The binder covers two neighboring surfaces of an OsmC family protein: an extended stretch at the start of the chain, and a helical face where hydrophobic side chains lie beside charged ones.

The target sequence is MSELKVRTRETGAVAAMPEGQLPVITTPTGGKVELVTSVSQPGFNPLDLIYASVAACMALSARIAAGKLGLREKLGDVRVEVTGDKTHESPSRIERFHIAFHFVGDLSAEEKQHIAERAEEICTVSNTLRSNPAFDLKVE

The starting binder, which has three helices, is GDDDALREARRRALRVIREAADEFVEARRAAGGSDPVLARSQYDGLLDYIKMKLADIVDDDDAIRRSFDEALAER

Structure prediction before any mutation:
């Protein structure tokens, strides 16, 4: 353990929205997403980023869970679909996520269910959403 | 300051690795210990778990693996 070097990695995202334009998101590590806000435009709106984050995290977590369960060699492709139900009342929010796992492989239904349940336990994104984290607001 | 943040990051990294090592040992004990395919799957899954949990503070996958192997050897 004496050889393990640590660093701090910058995390987060910046939205830049010049007057009259749609937001562009960047990350310290070079990620970029251009947003749309109209239902008639193809692309990502802000809630799509929440759905995408849950889906990506669940997919990565499922591969890890299968490994922990001894099922790594049996698991092929993983696809995760995420949708949600929004409240009709203020404040507008996602009140329920619907998460569907699709696993390719020589896996029983029970093994697939077990992988999905363990993936949800591991998934930092869903754990964060359940935890009601604090927000600190600052105007500079 | 920054030295305090790095010390805390190092403590978290070691804790994650040691907890994963404990989980591996317990999983092997529960399985009776002799299935090499199961052992490899569990090892690889826990190694990937560590990499995921430490992605914000460690960028050397080989160092993670060596630290995990050391933690396992201590058990």
């Amino acid at each position: 353990m004496s050889e393990l070097k640590v660093r701090t990695r910058e995390t987060g995202a910046v939205a830049a929205m010049p007057e009259g334009q749609l937001p562009v998101i960047t990350t310290p590590t070079g990620g970029k997403v251009e947003l749309v806000t109209s239902v008639s435009q193809p692309g990502f709106n802000p809630l799509d980023l929440i759905y995408a984050s849950v889906a990506a995290c669940m997919a990565l977590s499922a591969r890890i869970a299968a490994g922990k369960l001894g099922l790594r060699e049996k698991l092929g492709d993983v696809r995760v679909e995420v949708t949600g139900d929004k409240t009709h009342e203020s404040p507008s929010r996602i009140e329920r996520f619907h998460i569907a796992f699709h696993f390719v492989g020589d896996l029983s239904a029970e093994e697939k269910q077990h992988i999905a349940e363990r993936a949800e336990e591991i998934c930092t994104v869903s754990n964060t959403l359940r935890s009601n984290p604090a927000f600190d607001l600052k105007v500079e | 300051g920054d030295d305090d943040a790095l010390r805390e990051a190092r403590r978290r990294a070691l804790r994650v690795i040691r907890e994963a090592a404990d989980e591996f040992v317990e999983a092997r004990r529960a399985a009776g210990g002799s299935d090499p395919v199961l052992a490899r799957s569990q090892y690889d899954g826990l190694l990937d778990y560590i990499k995921m949990k430490l992605a914000d503070i460690v960028d050397d996958d080989d160092a993670i693996r060596r630290s995990f192997d050391e933690a396992l050897a201590e058990r």

Every structure and effect here comes from comparing computed models, and none is measured. Each mutant is judged against the reference, the best design so far. Changes are always in the binder, and the residues it touches are the target's.

What happens to binding when the binder carries Arg10→Ile + Leu38→Ala? Arg10, in helix 1, hydrogen-bonds to the backbone of target Met1 and Leu4 and rests on Val6, while Leu38, in helix 2, lies against target Gly70. Predicted binding stays about level, so the reference stands. Ile10 keeps only the Val6 contact and Ala38 hardly reaches Gly70, suggesting that neither original side chain is essential.

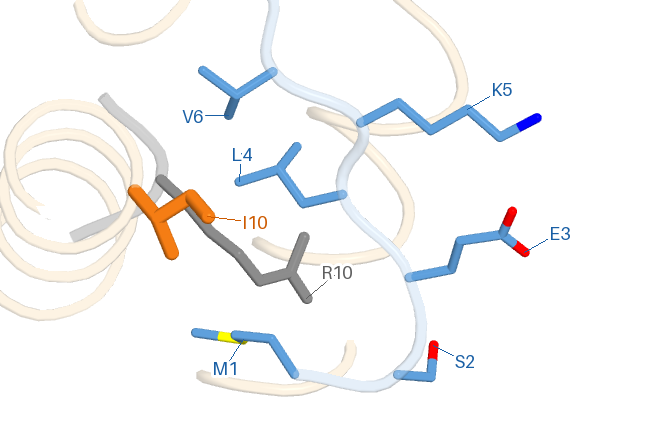
Arg10→Ile beside target Met1 through Val6, with the old side chain gray, the new one orange and the target blue. These views use one predicted model apiece and draw its polar contacts as dashes; a bond that most other predictions lack is treated as absent in the text.

Is Leu14→Met + Arg18→Phe + Asp44→Tyr a good idea or a bad one? In helix 1, Leu14 touches target Met1 and Arg18 has no steady partner; in helix 2, Asp44 forms a salt bridge with target Arg72. Neither, really: modelled affinity holds steady, and the mutant is set aside. Met14 and Phe18 both meet target Met1, and Tyr44 leans on Arg72 without the bridge. Extra packing on a probably mobile chain end may be worth little.

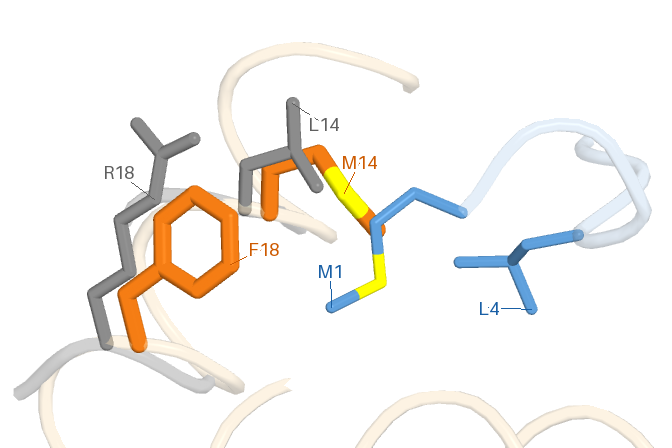
Leu14→Met + Arg18→Phe with target Met1 and Leu4.

Is the Ser41→Tyr + Leu46→Gln mutant predicted to be the better binder? Both sit in helix 2, where Ser41 hydrogen-bonds to the backbone of target Gly67, Leu71 and Arg72, and Leu46 rests on target Lys68. No, it is predicted to be far worse and is dropped. The model finds no reliable placement. A tyrosine ring plausibly cannot fit where serine nestles against the backbone, though Gln46 may share the blame.

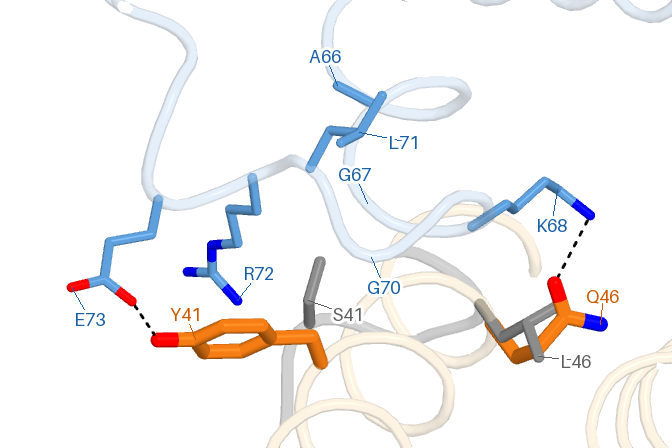
Ser41→Tyr + Leu46→Gln with target Ala66 to Lys68 and Gly70 to Glu73.

Does Leu46→His + Ala55→Ser bind less well than the reference? Leu46 lies on target Lys68, and Ala55, in the loop after helix 2, only grazes target Arg9. No, it is expected to bind better, and it becomes the reference. His46 stays on Lys68, the Ser55 backbone hydrogen-bonds to Arg9, and binder Val37 now meets target Glu73. Either change could be responsible.

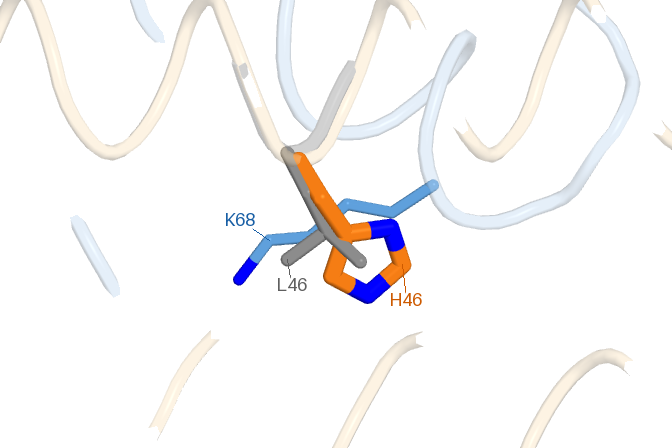
Leu46→His next to target Lys68.

What does Leu6→Asn + Val37→Arg + Asp44→Glu do to affinity? Leu6, in helix 1, covers target Val6 and Arg7; in helix 2, Val37 touches target Glu73 and Asp44 pairs with Arg72. It leaves predicted affinity about the same and is not kept. Arg37 gains a salt bridge to Glu73, but Glu44 makes none with Arg72 and Asn6 loses most of the packing. Gains and losses may cancel.

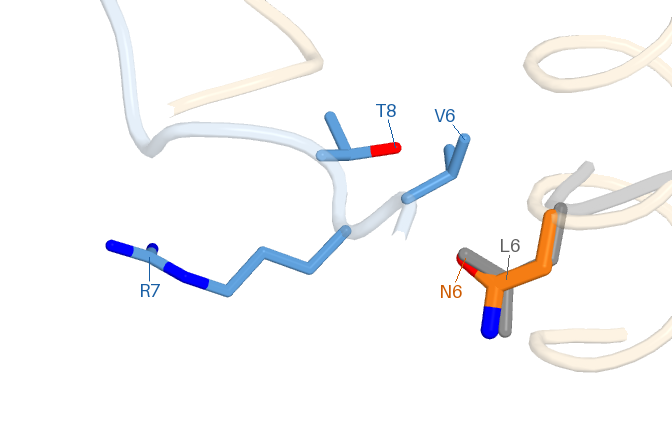
Leu6→Asn with target Val6, Arg7 and Thr8.

How does binding respond to Leu38→Ile + Ser67→His? Leu38 sits against target Gly70, while Ser67, in helix 3, has no lasting contact. Binding probably improves, and this mutant is the new reference. Ile38 only brushes Gly70, but His67 hydrogen-bonds to the backbone of target Ser2 and packs against Glu3 and Leu4. That added reach is the likelier cause, although the changes are not tried separately.

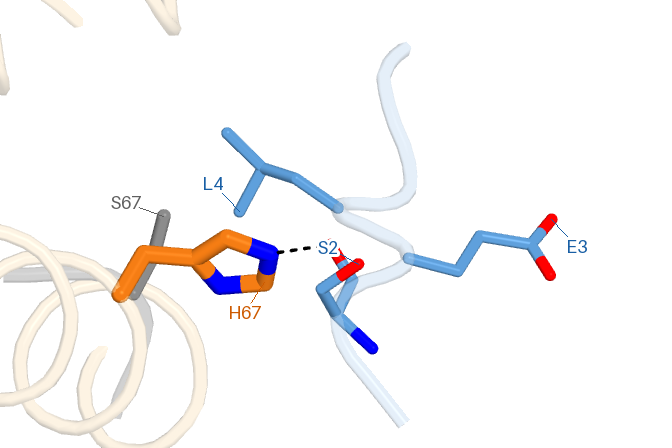
Ser67→His with target Ser2, Glu3 and Leu4.

Good idea or bad: Arg10→Leu + Val37→Ala + Asp59→Leu? Arg10 touches target Glu3, Leu4 and Val6 and bonds to the Leu4 backbone, Val37 meets target Glu73, and Asp59, in the loop, forms a salt bridge with target Arg7. A bad idea by the prediction: binding drops, and the reference stays. Both leucines settle on Leu4 and Val6, Ala37 nearly loses Glu73, and the backbone bond to Arg7 shifts from binder Ile57 to Val58. Since isoleucine was tolerated at position 10, the lost salt bridge and shifted loop are stronger suspects.

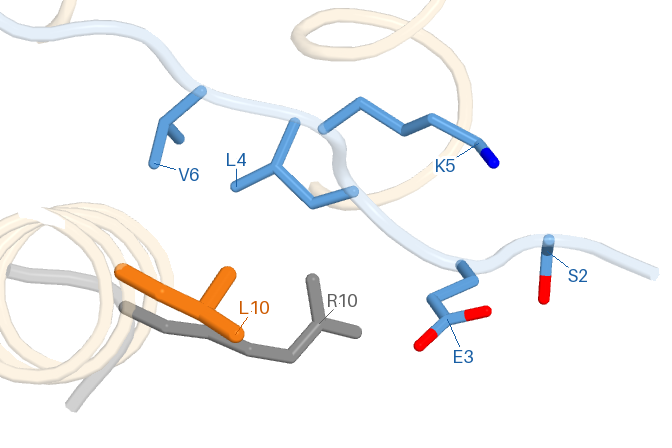
Arg10→Leu alongside target Ser2 through Val6.

Is His46→Tyr + Asp48→Gln predicted to come out ahead? His46 rests on target Lys68, and Asp48, also in helix 2, pairs with target Arg72. No, it is predicted to be comparable and is left behind. Tyr46 keeps the Lys68 contact, while Gln48 gives up the bridge and just skims target Ile64. Either ring seems to suit position 46, and this bridge appears dispensable.

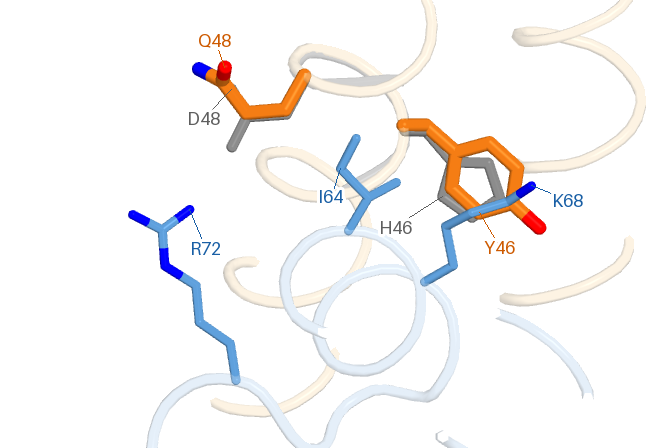
His46→Tyr + Asp48→Gln with target Ile64, Lys68 and Arg72.

Does the binder hold on less well with Leu6→Asp + Arg10→Ala + Ser55→Val? Leu6 and Arg10 together cover target Glu3, Leu4, Val6 and Arg7, and Ser55 is now only loosely near target Arg9. No, it is modelled to bind about as well, so the reference remains. All three new residues make only faint contact, while binder His67 gains a hydrogen bond to the backbone of target Leu4. Helix 3 and the loop may be enough to hold this stretch.

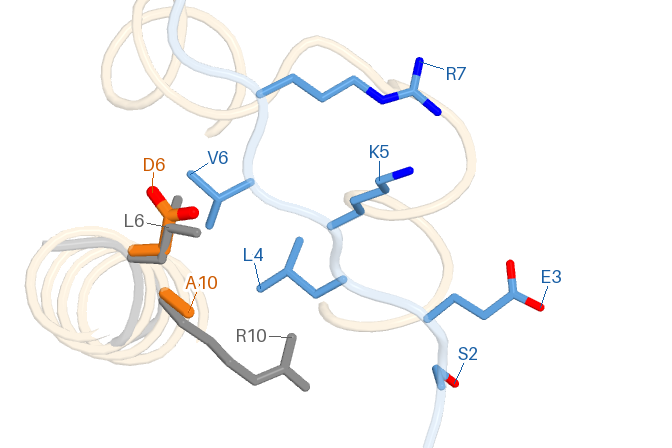
Leu6→Asp + Arg10→Ala along target Ser2 through Arg7.

What effect does Leu6→Met + Glu23→Leu have on affinity? Leu6 lies over target Val6 and Arg7, and Glu23, in helix 1, forms a salt bridge with target Lys68. It reduces predicted affinity and is discarded. Met6 still touches Val6, but Leu23 finds no steady partner. Because position 6 accepted asparagine and aspartate, losing the charge opposite Lys68 is the more probable cause.

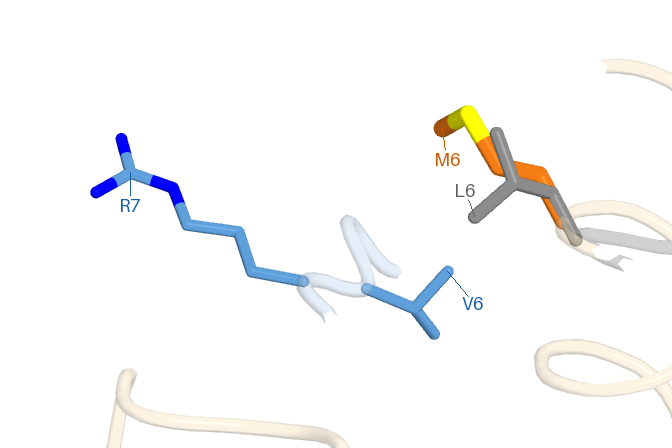
Leu6→Met with target Val6 and Arg7.

What becomes of binding with Arg10→Glu + Met52→Arg? Arg10 lies along target Glu3, Leu4 and Val6, and Met52, in helix 2, packs against target Ile64 and Ile122. Binding probably deteriorates sharply, and the reference is unchanged. Glu10 scarcely reaches Val6, and Arg52 keeps Ile64 but loses Ile122. A charge on this hydrophobic patch is likely costly, and Glu10 may also be repelled by target Glu3.

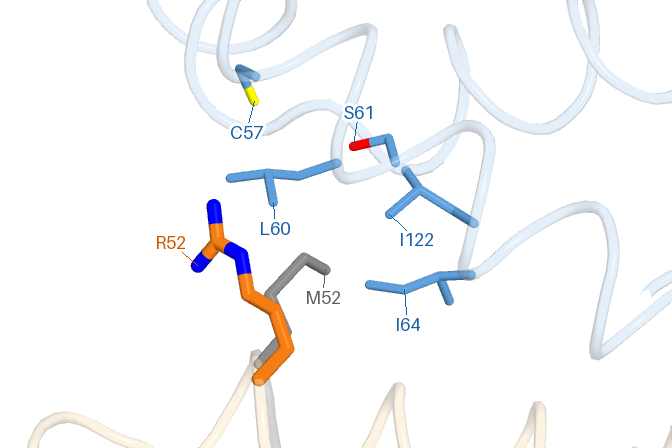
Met52→Arg with target Cys57, Leu60, Ser61, Ile64 and Ile122.

Would Gly45→Trp + His67→Asp be a good move or a bad one? Gly45, in helix 2, lightly touches target Ile64, Gly67, Lys68 and Arg72, while His67 holds target Ser2 through Leu4. A bad one: computed binding falls steeply, and the mutant is rejected. No dependable complex emerges. Tryptophan probably has no room where the helices approach so closely, and Asp67 would bring a negative charge near target Glu3.

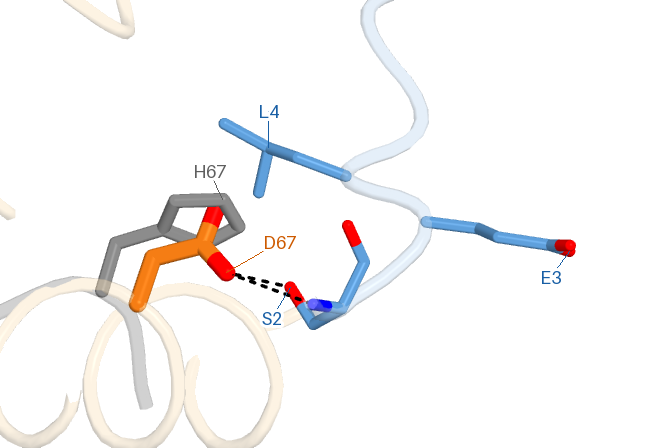
His67→Asp near target Ser2, Glu3 and Leu4.

Is Gly45→Glu + Tyr49→Phe predicted to bind better? Gly45 faces the target helix at close range, and Tyr49, a turn along, packs against target Ile64, Lys68 and Ile122. No, it is predicted to be much worse and goes no further. The model cannot place it with confidence. Phenylalanine removes only a hydroxyl, so crowding at position 45 again seems likely, though it is never changed alone.

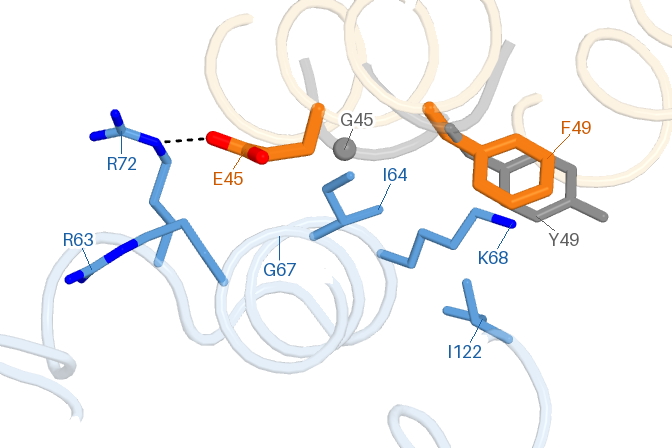
Gly45→Glu + Tyr49→Phe with target Arg63, Ile64, Gly67, Lys68, Arg72 and Ile122.

Is Tyr49→Asn + Arg66→Tyr a weaker binder than the reference? Tyr49 spans target Ile64, Lys68 and Ile122, while Arg66, in helix 3, has no steady contact at this point. Yes, it is expected to bind less well and is not adopted. Asn49 reaches only Ile64, and binder Met52 loses target Ile122. Tyr66 picks up target Met1 and Ser2, which apparently cannot make up for the thinner hydrophobic packing.

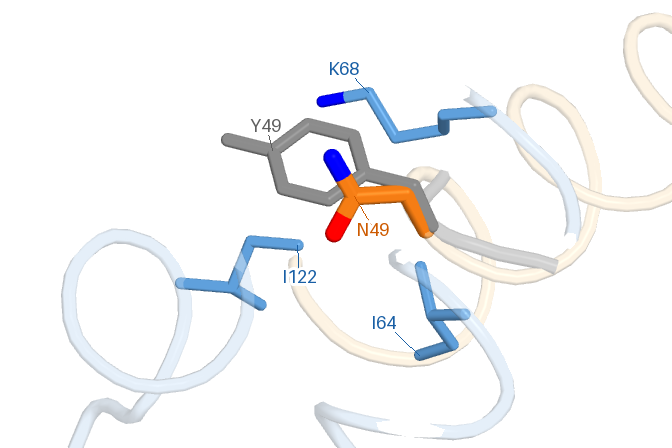
Tyr49→Asn with target Ile64, Lys68 and Ile122.

And what does Gln42→Pro + Glu70→Gln do to affinity? Gln42, in helix 2, bonds backbone to backbone with target Gly67, hydrogen-bonds to the Lys68 backbone and touches Gly70; Glu70, in helix 3, has no regular partner. It greatly reduces modelled affinity, so the reference holds. Pro42 retains only the Gly70 contact, and Gln70 touches target Met1. Proline lacks a backbone NH and can distort a helix, which probably explains the lost bonds and the drop.

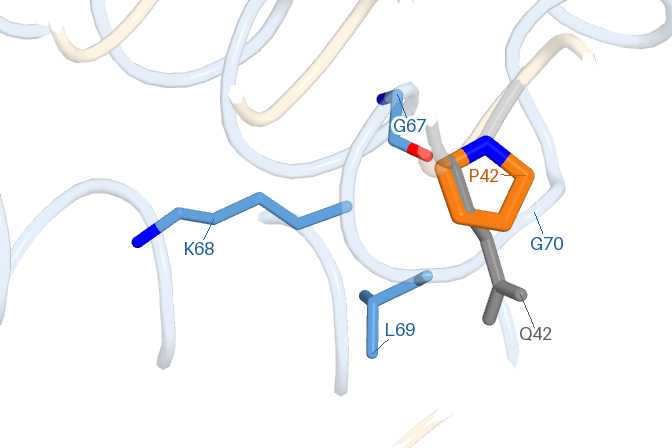
Gln42→Pro with target Gly67 through Gly70.

What happens to binding with Met52→Phe + Asp61→Pro + Ile64→Leu? Met52 lies on target Ile64 and Ile122; in helix 3, Asp61 has no steady contact and the binder's own Ile64 skims target Leu4. Binding probably improves, and the mutant becomes the reference. Phe52 extends its packing to target Leu60, Leu64 settles on target Leu4, and Pro61 stays clear of the target. Fuller hydrophobic contact is a reasonable explanation, but no single change can be credited.

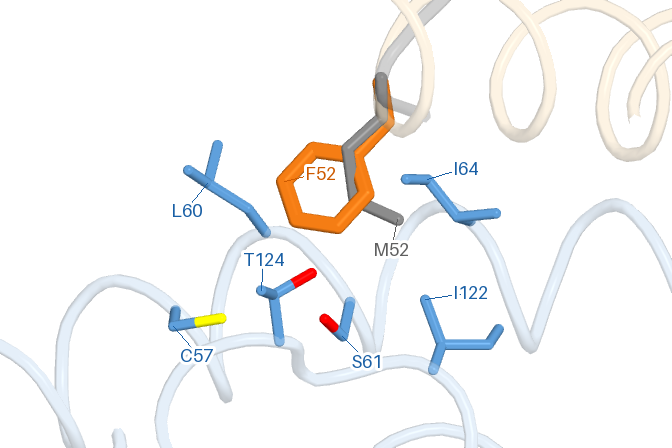
Met52→Phe with target Cys57, Leu60, Ser61, Ile64, Ile122 and Thr124.

Is Arg10→Lys + His67→Ala good or bad for binding? Arg10 now pairs with target Glu3, touches Val6 and bonds to the Leu4 backbone, while His67 bonds to the target Ser2 backbone and rests on Leu4. Neither: predicted binding holds steady, and the reference is retained. Lys10 keeps the backbone bond without the salt bridge, and Ala67 hardly touches Ser2. Histidine seems unnecessary here, perhaps because binder Leu64 now also holds Leu4.

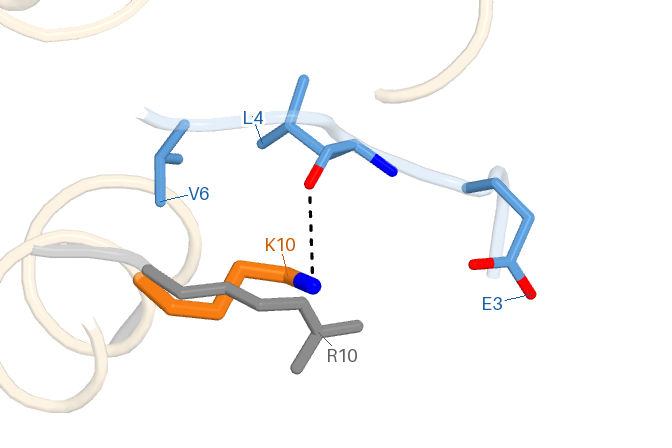
Arg10→Lys with target Glu3, Leu4 and Val6.

Is Ala20→Ser + Asp44→Leu + Lys53→Gln predicted to be the better binder? Ala20, in helix 1, has no steady contact, Asp44 leans on target Arg72, and Lys53, in helix 2, hydrogen-bonds to target Thr124 and the Ile122 backbone. No, it is predicted to be comparable and is not carried forward. Ser20 stays out of contact, Leu44 still touches Arg72, and Gln53 loses both bonds. Those bonds may add little because water competes for them.

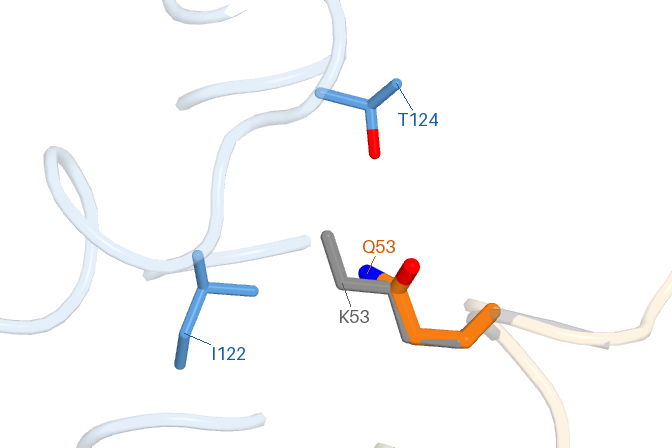
Lys53→Gln with target Ile122 and Thr124.

The best design overall carries Leu38→Ile + Leu46→His + Met52→Phe + Ala55→Ser + Asp61→Pro + Ile64→Leu + Ser67→His. It has a confidently modelled interface and is predicted to bind far better than the start.

Its sequence is GDDDALREARRRALRVIREAADEFVEARRAAGGSDPVIARSQYDGHLDYIKFKLSDIVDDPDALRRHFDEALAER

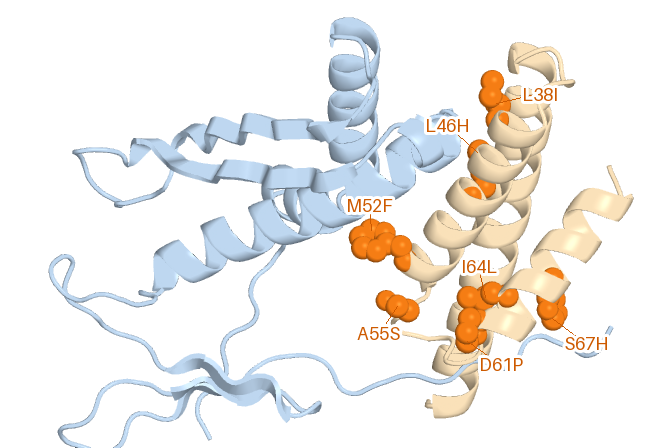
The whole final complex, with the target pale blue, the binder pale orange and side chains that differ from the start as orange spheres.

What does this target want from a binder? The predictions favor large hydrophobic or aromatic side chains at binder positions 49 and 52, covering target Leu60, Ile64 and Ile122. They favor a close approach by helix 2, with Ser41 and Gln42 bonding to the target backbone and glycine at 45. Acids at 23 and 59, facing target Lys68 and Arg7, appear worth keeping, as do a ring at 46 and a leucine at 64 against target Leu4.

Binder positions 6, 44 and 48 look permissive, and position 10 accepts several neutral or positive residues. The models argue against bulk at 41 or 45, proline at 42, a small polar residue at 49, a positive charge at 52, and possibly acids near target Glu3. All of this is inferred from changes made in combination.